Side-chain swaps in a minibinder against a Sphingomonas addiction module antidote protein

The starting design was an 81-residue helical minibinder that rested mainly on its fourth helix. Its target was an addiction module antidote protein from Sphingomonas, possibly just one domain of it. All structures and binding outcomes here were computed, and none was checked by experiment.

Target sequence: MAIPTTPFDAAKYLTDAESQLELLNEALDTKSAPVVVHAIRTIVRARGIAEPTTKLDIDPTALSEVVAEGPDPTIAATLAVLHGLGFELQARIKSKAT

Starting binder: MSLEEMRRDFKEELEILYELGVDVPDHPDFFRRFKKYRKNGSEDEFEESIAAMPDKDIRDLYLFMKMAIRLERKKREKEKQ

The predicted pose of the binder on its target:
């Protein structure tokens, strides 16, 4: 009997902006650019699953840079994609624990 | 945080998620193996499963678990008010 293989895809479970935000925040906490980029790509896929007809208001060059495999995207491209996803970055002083 | 660190920390985060009682998504056999490990106590076998898991799955599952733990803790904090 063949065992079904269904690879895990986190994007299928990110059904709202709050879960997407928490995934992004967890990725940012790792302080690893590849992890952050991976999380953003997952969120982009999640938006495509949740809203397949909604056009993201993102510069196509910036989006391509972030979703393409290869070197880390520029800060400019990353911010453009996050803005188009409806997210804003804020800095806070380290050691805040709550 | 590197993938090596995610593999190292993976078991601890999964234990937290399990103790919180958060439903985990379907993953081919992996969570079944985790439950078996907890019952039988074979740590080496479970560690080998983590080491053998593809990089994409480690990254996806690690972030998912951390997010799920964070969301559940927020939910419980609201319910205590």
């Amino acid at each position: 009997m063949a065992i079904p293989t269904t690879p895990f895809d986190a994007a299928k479970y990110l059904t709202d902006a709050e879960s997407q935000l928490e995934l992004l925040n967890e990725a940012l906490d790792t302080k690893s650019a590849p992890v952050v980029v991976h999380a953003i790509r997952t969120i982009v896929r999640a938006r495509g699953i949740a809203e397949p007809t909604t056009k993201l208001d993102i510069d196509p060059t910036a989006l391509s840079e972030v979703v393409a495999e290869g070197p880390d995207p520029t800060i400019a491209a990353t911010l453009a994609v996050l803005h188009g996803l409806g997210f804003e970055l804020q800095a806070r002083i380290k050691s805040k624990a709550t | 945080m590197s993938l090596e660190e995610m593999r190292r920390d993976f078991k601890e985060e999964l234990e937290i998620l399990y103790e919180l009682g958060v439903d985990v998504p379907d993953h081919p056999d992996f969570f079944r193996r985790f439950k078996k490990y907890r019952k039988n106590g074979s740590e080496d076998e479970f560690e080998e499963s983590i080491a053998a898991m593809p990089d994409k799955d480690i990254r996806d599952l690690y972030l998912f678990m951390k997010m799920a733990i964070r969301l559940e803790r927020k939910k419980r904090e609201k319910e205590k008010q």

Along helix 4, binder R59, D60, L61, L63, F64 and M67 covered a largely nonpolar stretch of the target that included F8, Y13, L14, L23, A27, V35 and H38. Binder K66, R70, L71 and K74 faced an acidic stretch around target E18, E22 and E26. Outside that helix, binder M1 and M6 met target T30 and V35, while loop residues P25 and H27 met target Y13 and F8.

Every swap was in the binder. Each mutant was built on and compared with the working design, meaning the best one up to that point.

Mutant 1. As a result of R59K and K74E, both in helix 4, predicted affinity held. K59 lay against target H38 as the arginine had. E74 turned a salt bridge with target E22 into a like-charge pairing, and binder D60 came close to target D9. The tolerance of that charge reversal suggested the bridge contributed little. The starting design remained the working design.

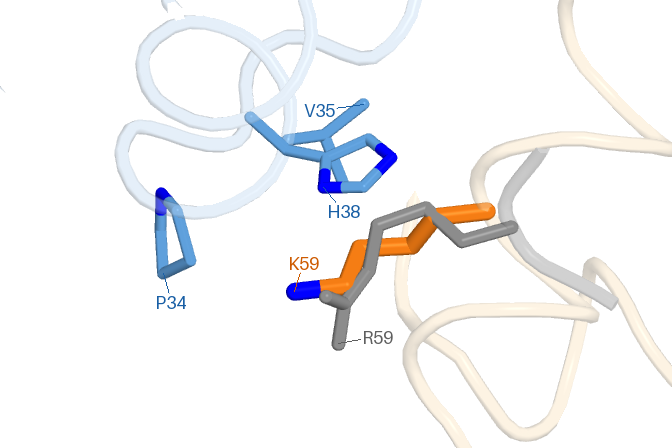
R59K near target P34, V35 and H38, with the old side chain gray, the new one orange and target residues blue, as in all the close-ups. Dashes in these pictures mark polar contacts in a single prediction; the text counts only contacts that most of the models share.

Mutant 2. D60S with R70V, both in helix 4, was a probable improvement on the target. Serine kept the aspartate's contact with target F8 and its hydrogen bond to H38. Valine still touched target E22 but gave up the arginine's packing on E26 and its salt bridges to E22, E26 and D29. Removing a charge beside the F8 ring may have helped, though neither swap was tested alone. Both entered the working design.

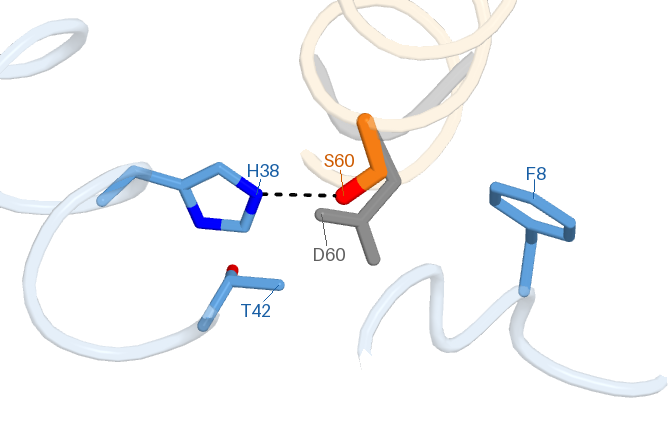
D60S with target F8, H38 and T42.

Mutant 3. Adding H27D, in the loop before helix 2, was expected to make binding no different. The histidine, which by now rested on target T6, gave way to an aspartate that formed a salt bridge with target K12. One peripheral contact seemed to be worth about as much as the other, and H27 stayed.

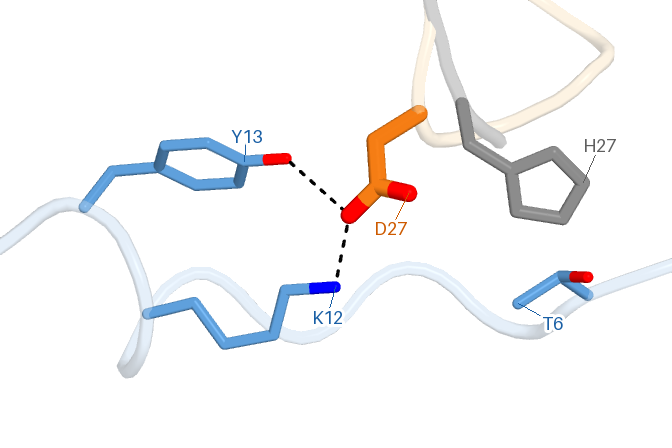
H27D with target T6, K12 and Y13.

Mutant 4. With S60K in helix 4, predicted binding weakened sharply. Serine had fitted against target F8 while hydrogen bonding to H38, whereas the lysine mutant could not be placed reliably on the target. Since aspartate and serine had both been accommodated, a long, positively charged side chain was probably too much for this space. S60 was retained.

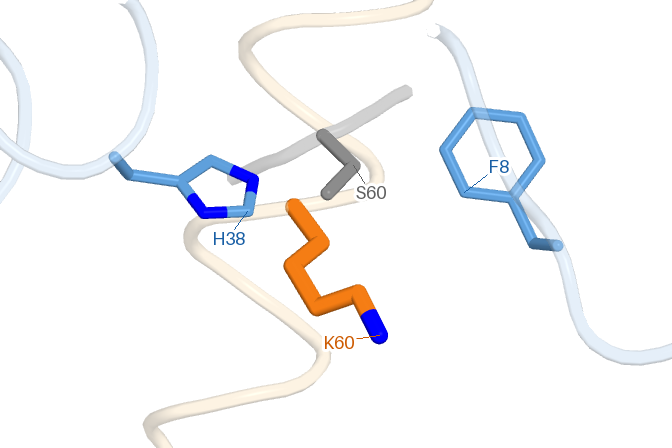
S60K with target F8 and H38.

Mutant 5. The modelled interaction of the E15D and V70K mutant kept the strength of the working design. Position 15, in helix 1, had no consistent target contact with either acid. K70 kept the packing on target E22 and added salt bridges to E22 and E26, while binder H27 left target T6. Exposed charge pairs compete with water, which may be why these brought no net gain. Neither swap was kept.

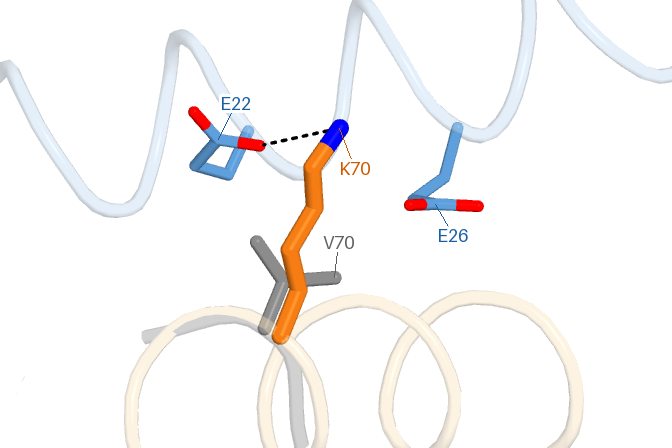
V70K with target E22 and E26.

Mutant 6. Once F31V was made in helix 2, the predicted interaction with the target was preserved. Neither side chain made a lasting target contact, so the ring appeared dispensable for the interface. Binder H27 again lost its contact with target T6 at no evident cost. The working design kept F31.

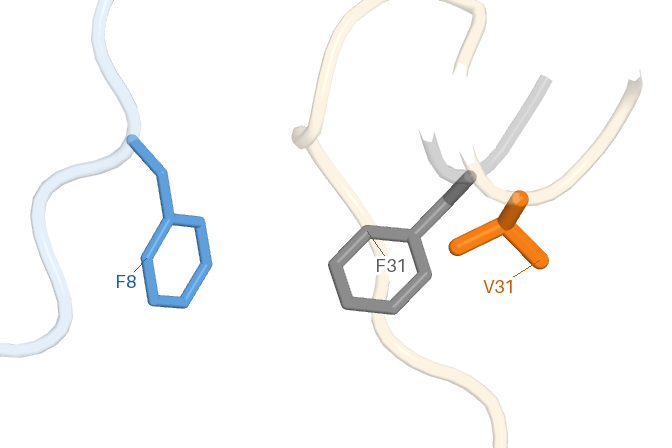
F31V with target F8.

Mutant 7. As a result of F64M and K66E in helix 4, predicted affinity fell steeply. F64 had sat against target F8 and Y13, and K66 against target E26, but the mutant had no dependable bound arrangement. Methionine removed a flat ring from an aromatic cluster, and glutamate put an acid beside another acid. Either could have been responsible, and both were dropped.

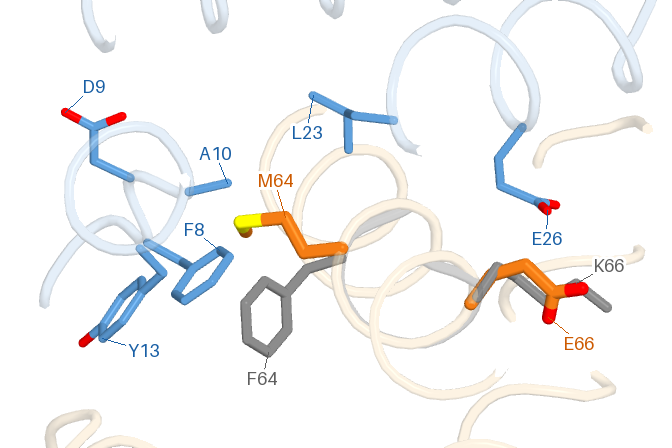
F64M and K66E laid onto the earlier design's pose, with target F8, D9, A10, Y13, L23 and E26.

Mutant 8. L63T, in helix 4, was a probable severe impairment on the target. Leucine had reached target E26, A27 and V35, and with threonine the position of the binder became uncertain. Threonine is shorter, more polar and less comfortable in a helix, so it likely left this mostly nonpolar site underfilled. L63 stayed.

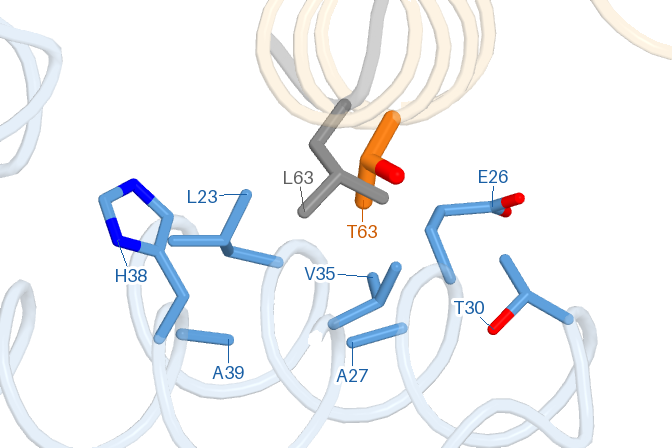
L63T with target L23, E26, A27, T30, V35, H38 and A39.

Mutant 9. Adding R33Y in helix 2 and S60Y in helix 4 was expected to make binding far weaker. R33 had hydrogen bonded to the backbone of target P4, and S60 had met target F8 and H38. No convincing complex emerged for the mutant. Crowding at 60 would agree with the lysine result, although the loss of R33 could also have mattered. Neither swap went forward.

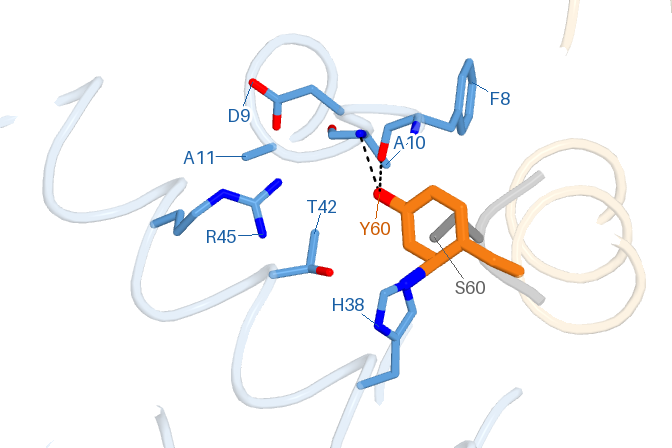
S60Y with target F8, D9, A10, A11, H38, T42 and R45.

Mutant 10. With R59V in helix 4, predicted binding improved. Valine touched target V35 and H38, just as arginine had in the working design, so the contacts alone did not explain the gain. A compact nonpolar side chain plausibly suited that surface better than a long charged one, consistent with lysine offering no apparent benefit earlier. V59 joined the working design.

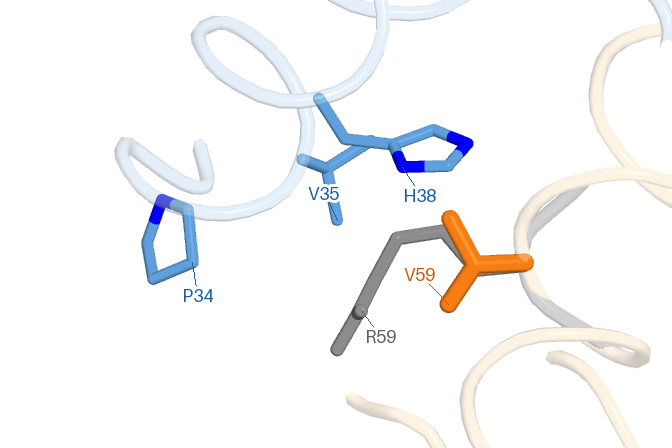
R59V with target P34, V35 and H38.

Mutant 11. The modelled interaction of the K66L and L71F mutant, both swaps in helix 4, lost a great deal of strength against the working design. L66 still lay on target E26, though without a positive charge. F71 kept target E18 and S19 but lost the leucine's contact with E22. New contacts from binder K74 to target E22, and a salt bridge from binder K78 to target E18, did not compensate. A poorly fitting ring or the lost charge might explain it, and both swaps were discarded.

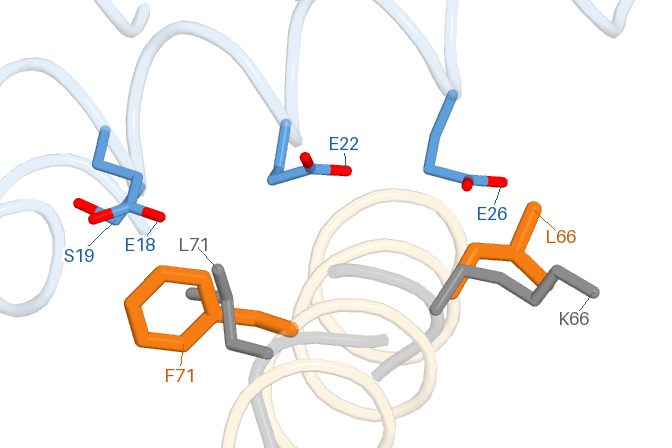
L71F and K66L with target E18, S19, E22 and E26.

Mutant 12. Once D29E and F30M were made in helix 2, the predicted interaction stayed at the level of the working design. D29 had only grazed target P4, and E29 had no regular partner. Position 30 made no persistent target contact before or after, while binder D57 picked up target P7. These mild changes at the margin seemed to matter little and were not kept.

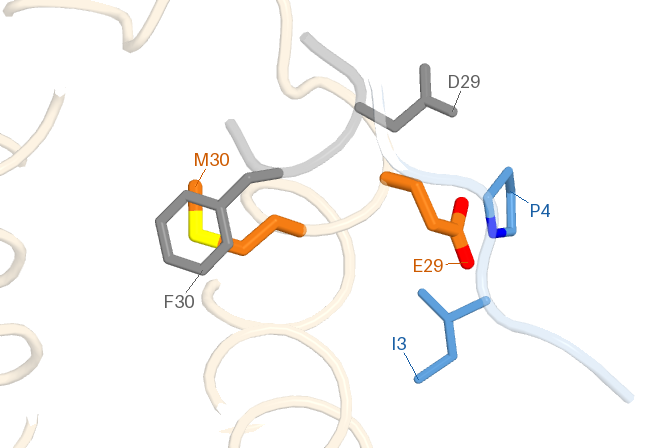
D29E and F30M with target I3 and P4.

Mutant 13. As a result of P25K in the loop and D29V in helix 2, predicted affinity dropped greatly. P25 had leaned on target Y13 and D29 had brushed target P4, but the mutant found no trustworthy placement. Proline both stiffens a loop and packs well on aromatic rings, making its loss the likelier cause, though the swaps were not separated. Both were left behind.

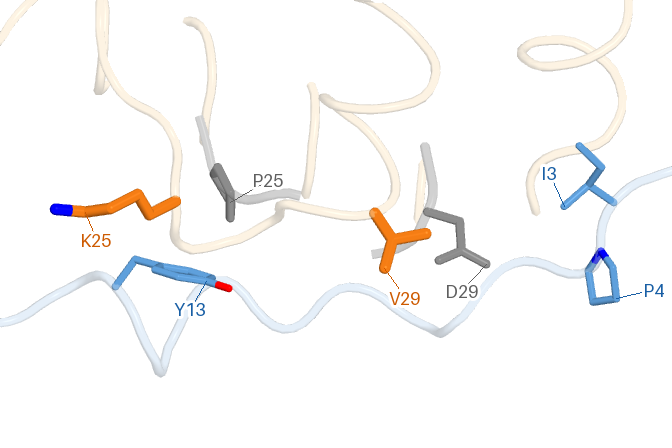
D29V and P25K laid onto the earlier design's pose, with target I3, P4 and Y13.

Mutant 14. P25R with H27R, both in that loop, was a probable major impairment on the target. The original residues had touched target Y13 and T6 respectively, and the mutant's binding mode was unresolved. Position 27 had tolerated aspartate, so suspicion again fell on losing the proline, although added positive charge near target K12 could have contributed. The working design was unchanged.

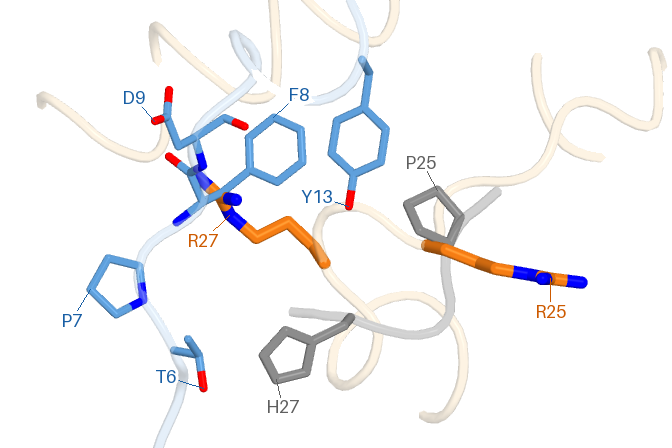
H27R and P25R laid onto the earlier design's pose, with target T6, P7, F8, D9 and Y13.

Mutant 15. Adding D29G in helix 2 and K66R in helix 4 was expected to leave binding about the same. Position 29 traded a glancing contact with target P4 for one with T6. R66 kept the packing on target E26 and added a salt bridge, and binder H27 gained a hydrogen bond to the backbone of target P7. Either basic residue seemed acceptable at 66, but neither swap was adopted.

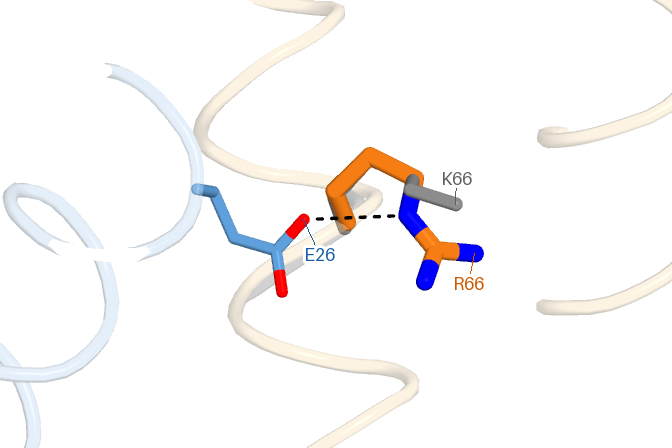
K66R with target E26.

Mutant 16. With P54I in the loop before helix 4 and L63Y within that helix, predicted binding weakened drastically. P54 had no stable target contact, whereas L63 had nestled among target L23, E26, A27 and V35. The mutant did not settle into a credible complex. Tyrosine was probably too bulky where threonine had seemed too small, though an altered loop could not be excluded. Both swaps were rejected.

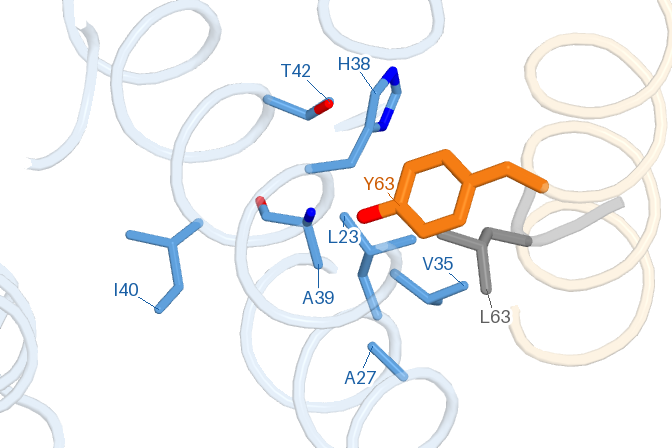
L63Y with target L23, A27, V35, H38, A39, I40 and T42.

Mutant 17. The modelled interaction of the D57H and L71F mutant, both swaps in helix 4, fell far short of the working design. D57 had hydrogen bonded to the backbone of target F8, while histidine only skimmed target T5, T6 and P7. F71 again kept target E18 and S19 but lost E22. Binder S60 also came off target F8, and binder M67 off target S19. A second setback involving F71 pointed to the ring without isolating it. Neither swap was retained.

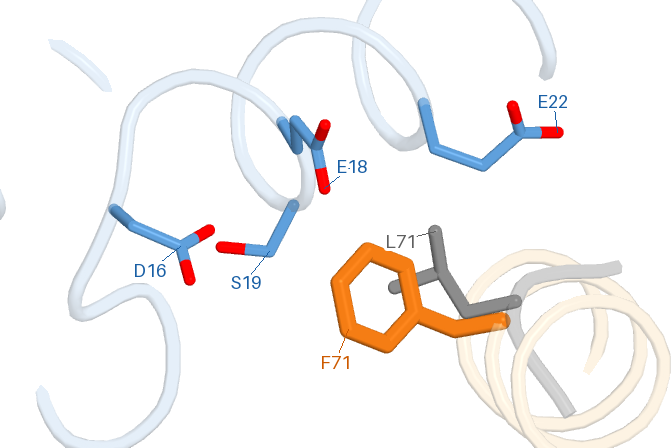
L71F with target D16, E18, S19 and E22.

Mutant 18. Once R33E in helix 2 and F64K in helix 4 were made, the predicted interaction was badly undermined. R33 had been hydrogen bonding to the backbone of target I3, and F64 had packed against target F8 and Y13. The mutant could not be positioned with confidence. Glutamate cannot donate that hydrogen bond, and lysine brought charge into an aromatic cluster, so either swap could have hurt. Both were set aside.

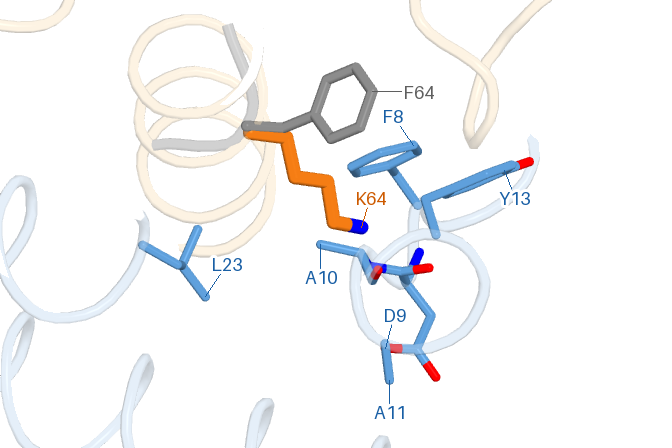
F64K laid onto the earlier design's pose, with target F8, D9, A10, A11, Y13 and L23.

Mutant 19. As a result of P28I in the loop and F30M in helix 2, predicted affinity increased. Proline had touched target T6 and F8, isoleucine touched only F8, and position 30 still had no steady partner. Binder H27 gained a backbone-to-backbone hydrogen bond with target T6, binder D29 packed on target T5, and binder R32 hydrogen bonded to the backbone of target I3. Binder S60 lost its bond to target H38. The loop may have settled better along the target's N-terminal segment, but neither swap was tested alone. Both were carried forward.

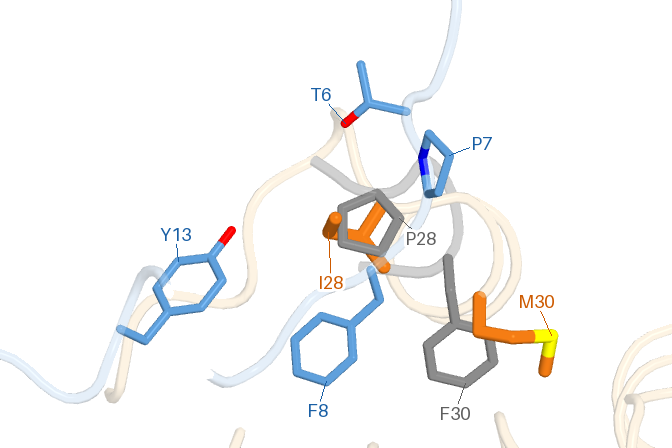
P28I and F30M with target T6, P7, F8 and Y13.

That mutant was the best overall, carrying P28I, F30M, R59V, D60S and R70V. Its interface was confidently modelled, and it was predicted to bind far better than the starting design.

Final binder: MSLEEMRRDFKEELEILYELGVDVPDHIDMFRRFKKYRKNGSEDEFEESIAAMPDKDIVSLYLFMKMAIVLERKKREKEKQ

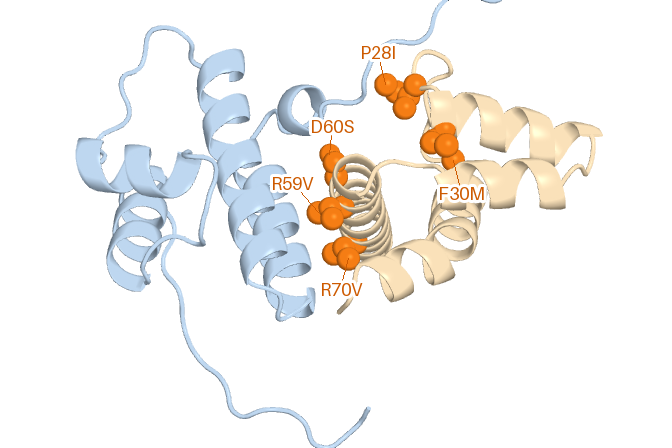
The whole final complex, with the target pale blue, the binder pale orange and side chains that differ from the start shown as orange spheres.

For this target, the predictions favored a closely fitted, mostly nonpolar face on binder helix 4. That meant a compact valine at 59 against target V35 and H38, a small residue at 60 beside target F8, and leucine at 63 against target A27 and V35. They also favored keeping F64 against target F8 and Y13, and L71 against target E18, S19 and E22, though those positions changed only in paired swaps. Binder L61 and M67 completed the face but were never varied.

Near the target's N-terminal segment, the predictions favored keeping binder P25 and R33, again on paired evidence, and the best design combined I28 against target F8 with hydrogen bonds to the target backbone. Along the acidic stretch, lysine or arginine at 66 appeared acceptable, but salt bridges from 70 and 74 showed no clear benefit. The changes to avoid were long or bulky residues at 60, a small polar residue or probably a large ring at 63, and, less certainly, loss of the ring at 64, loss of the positive charge at 66, or phenylalanine at 71.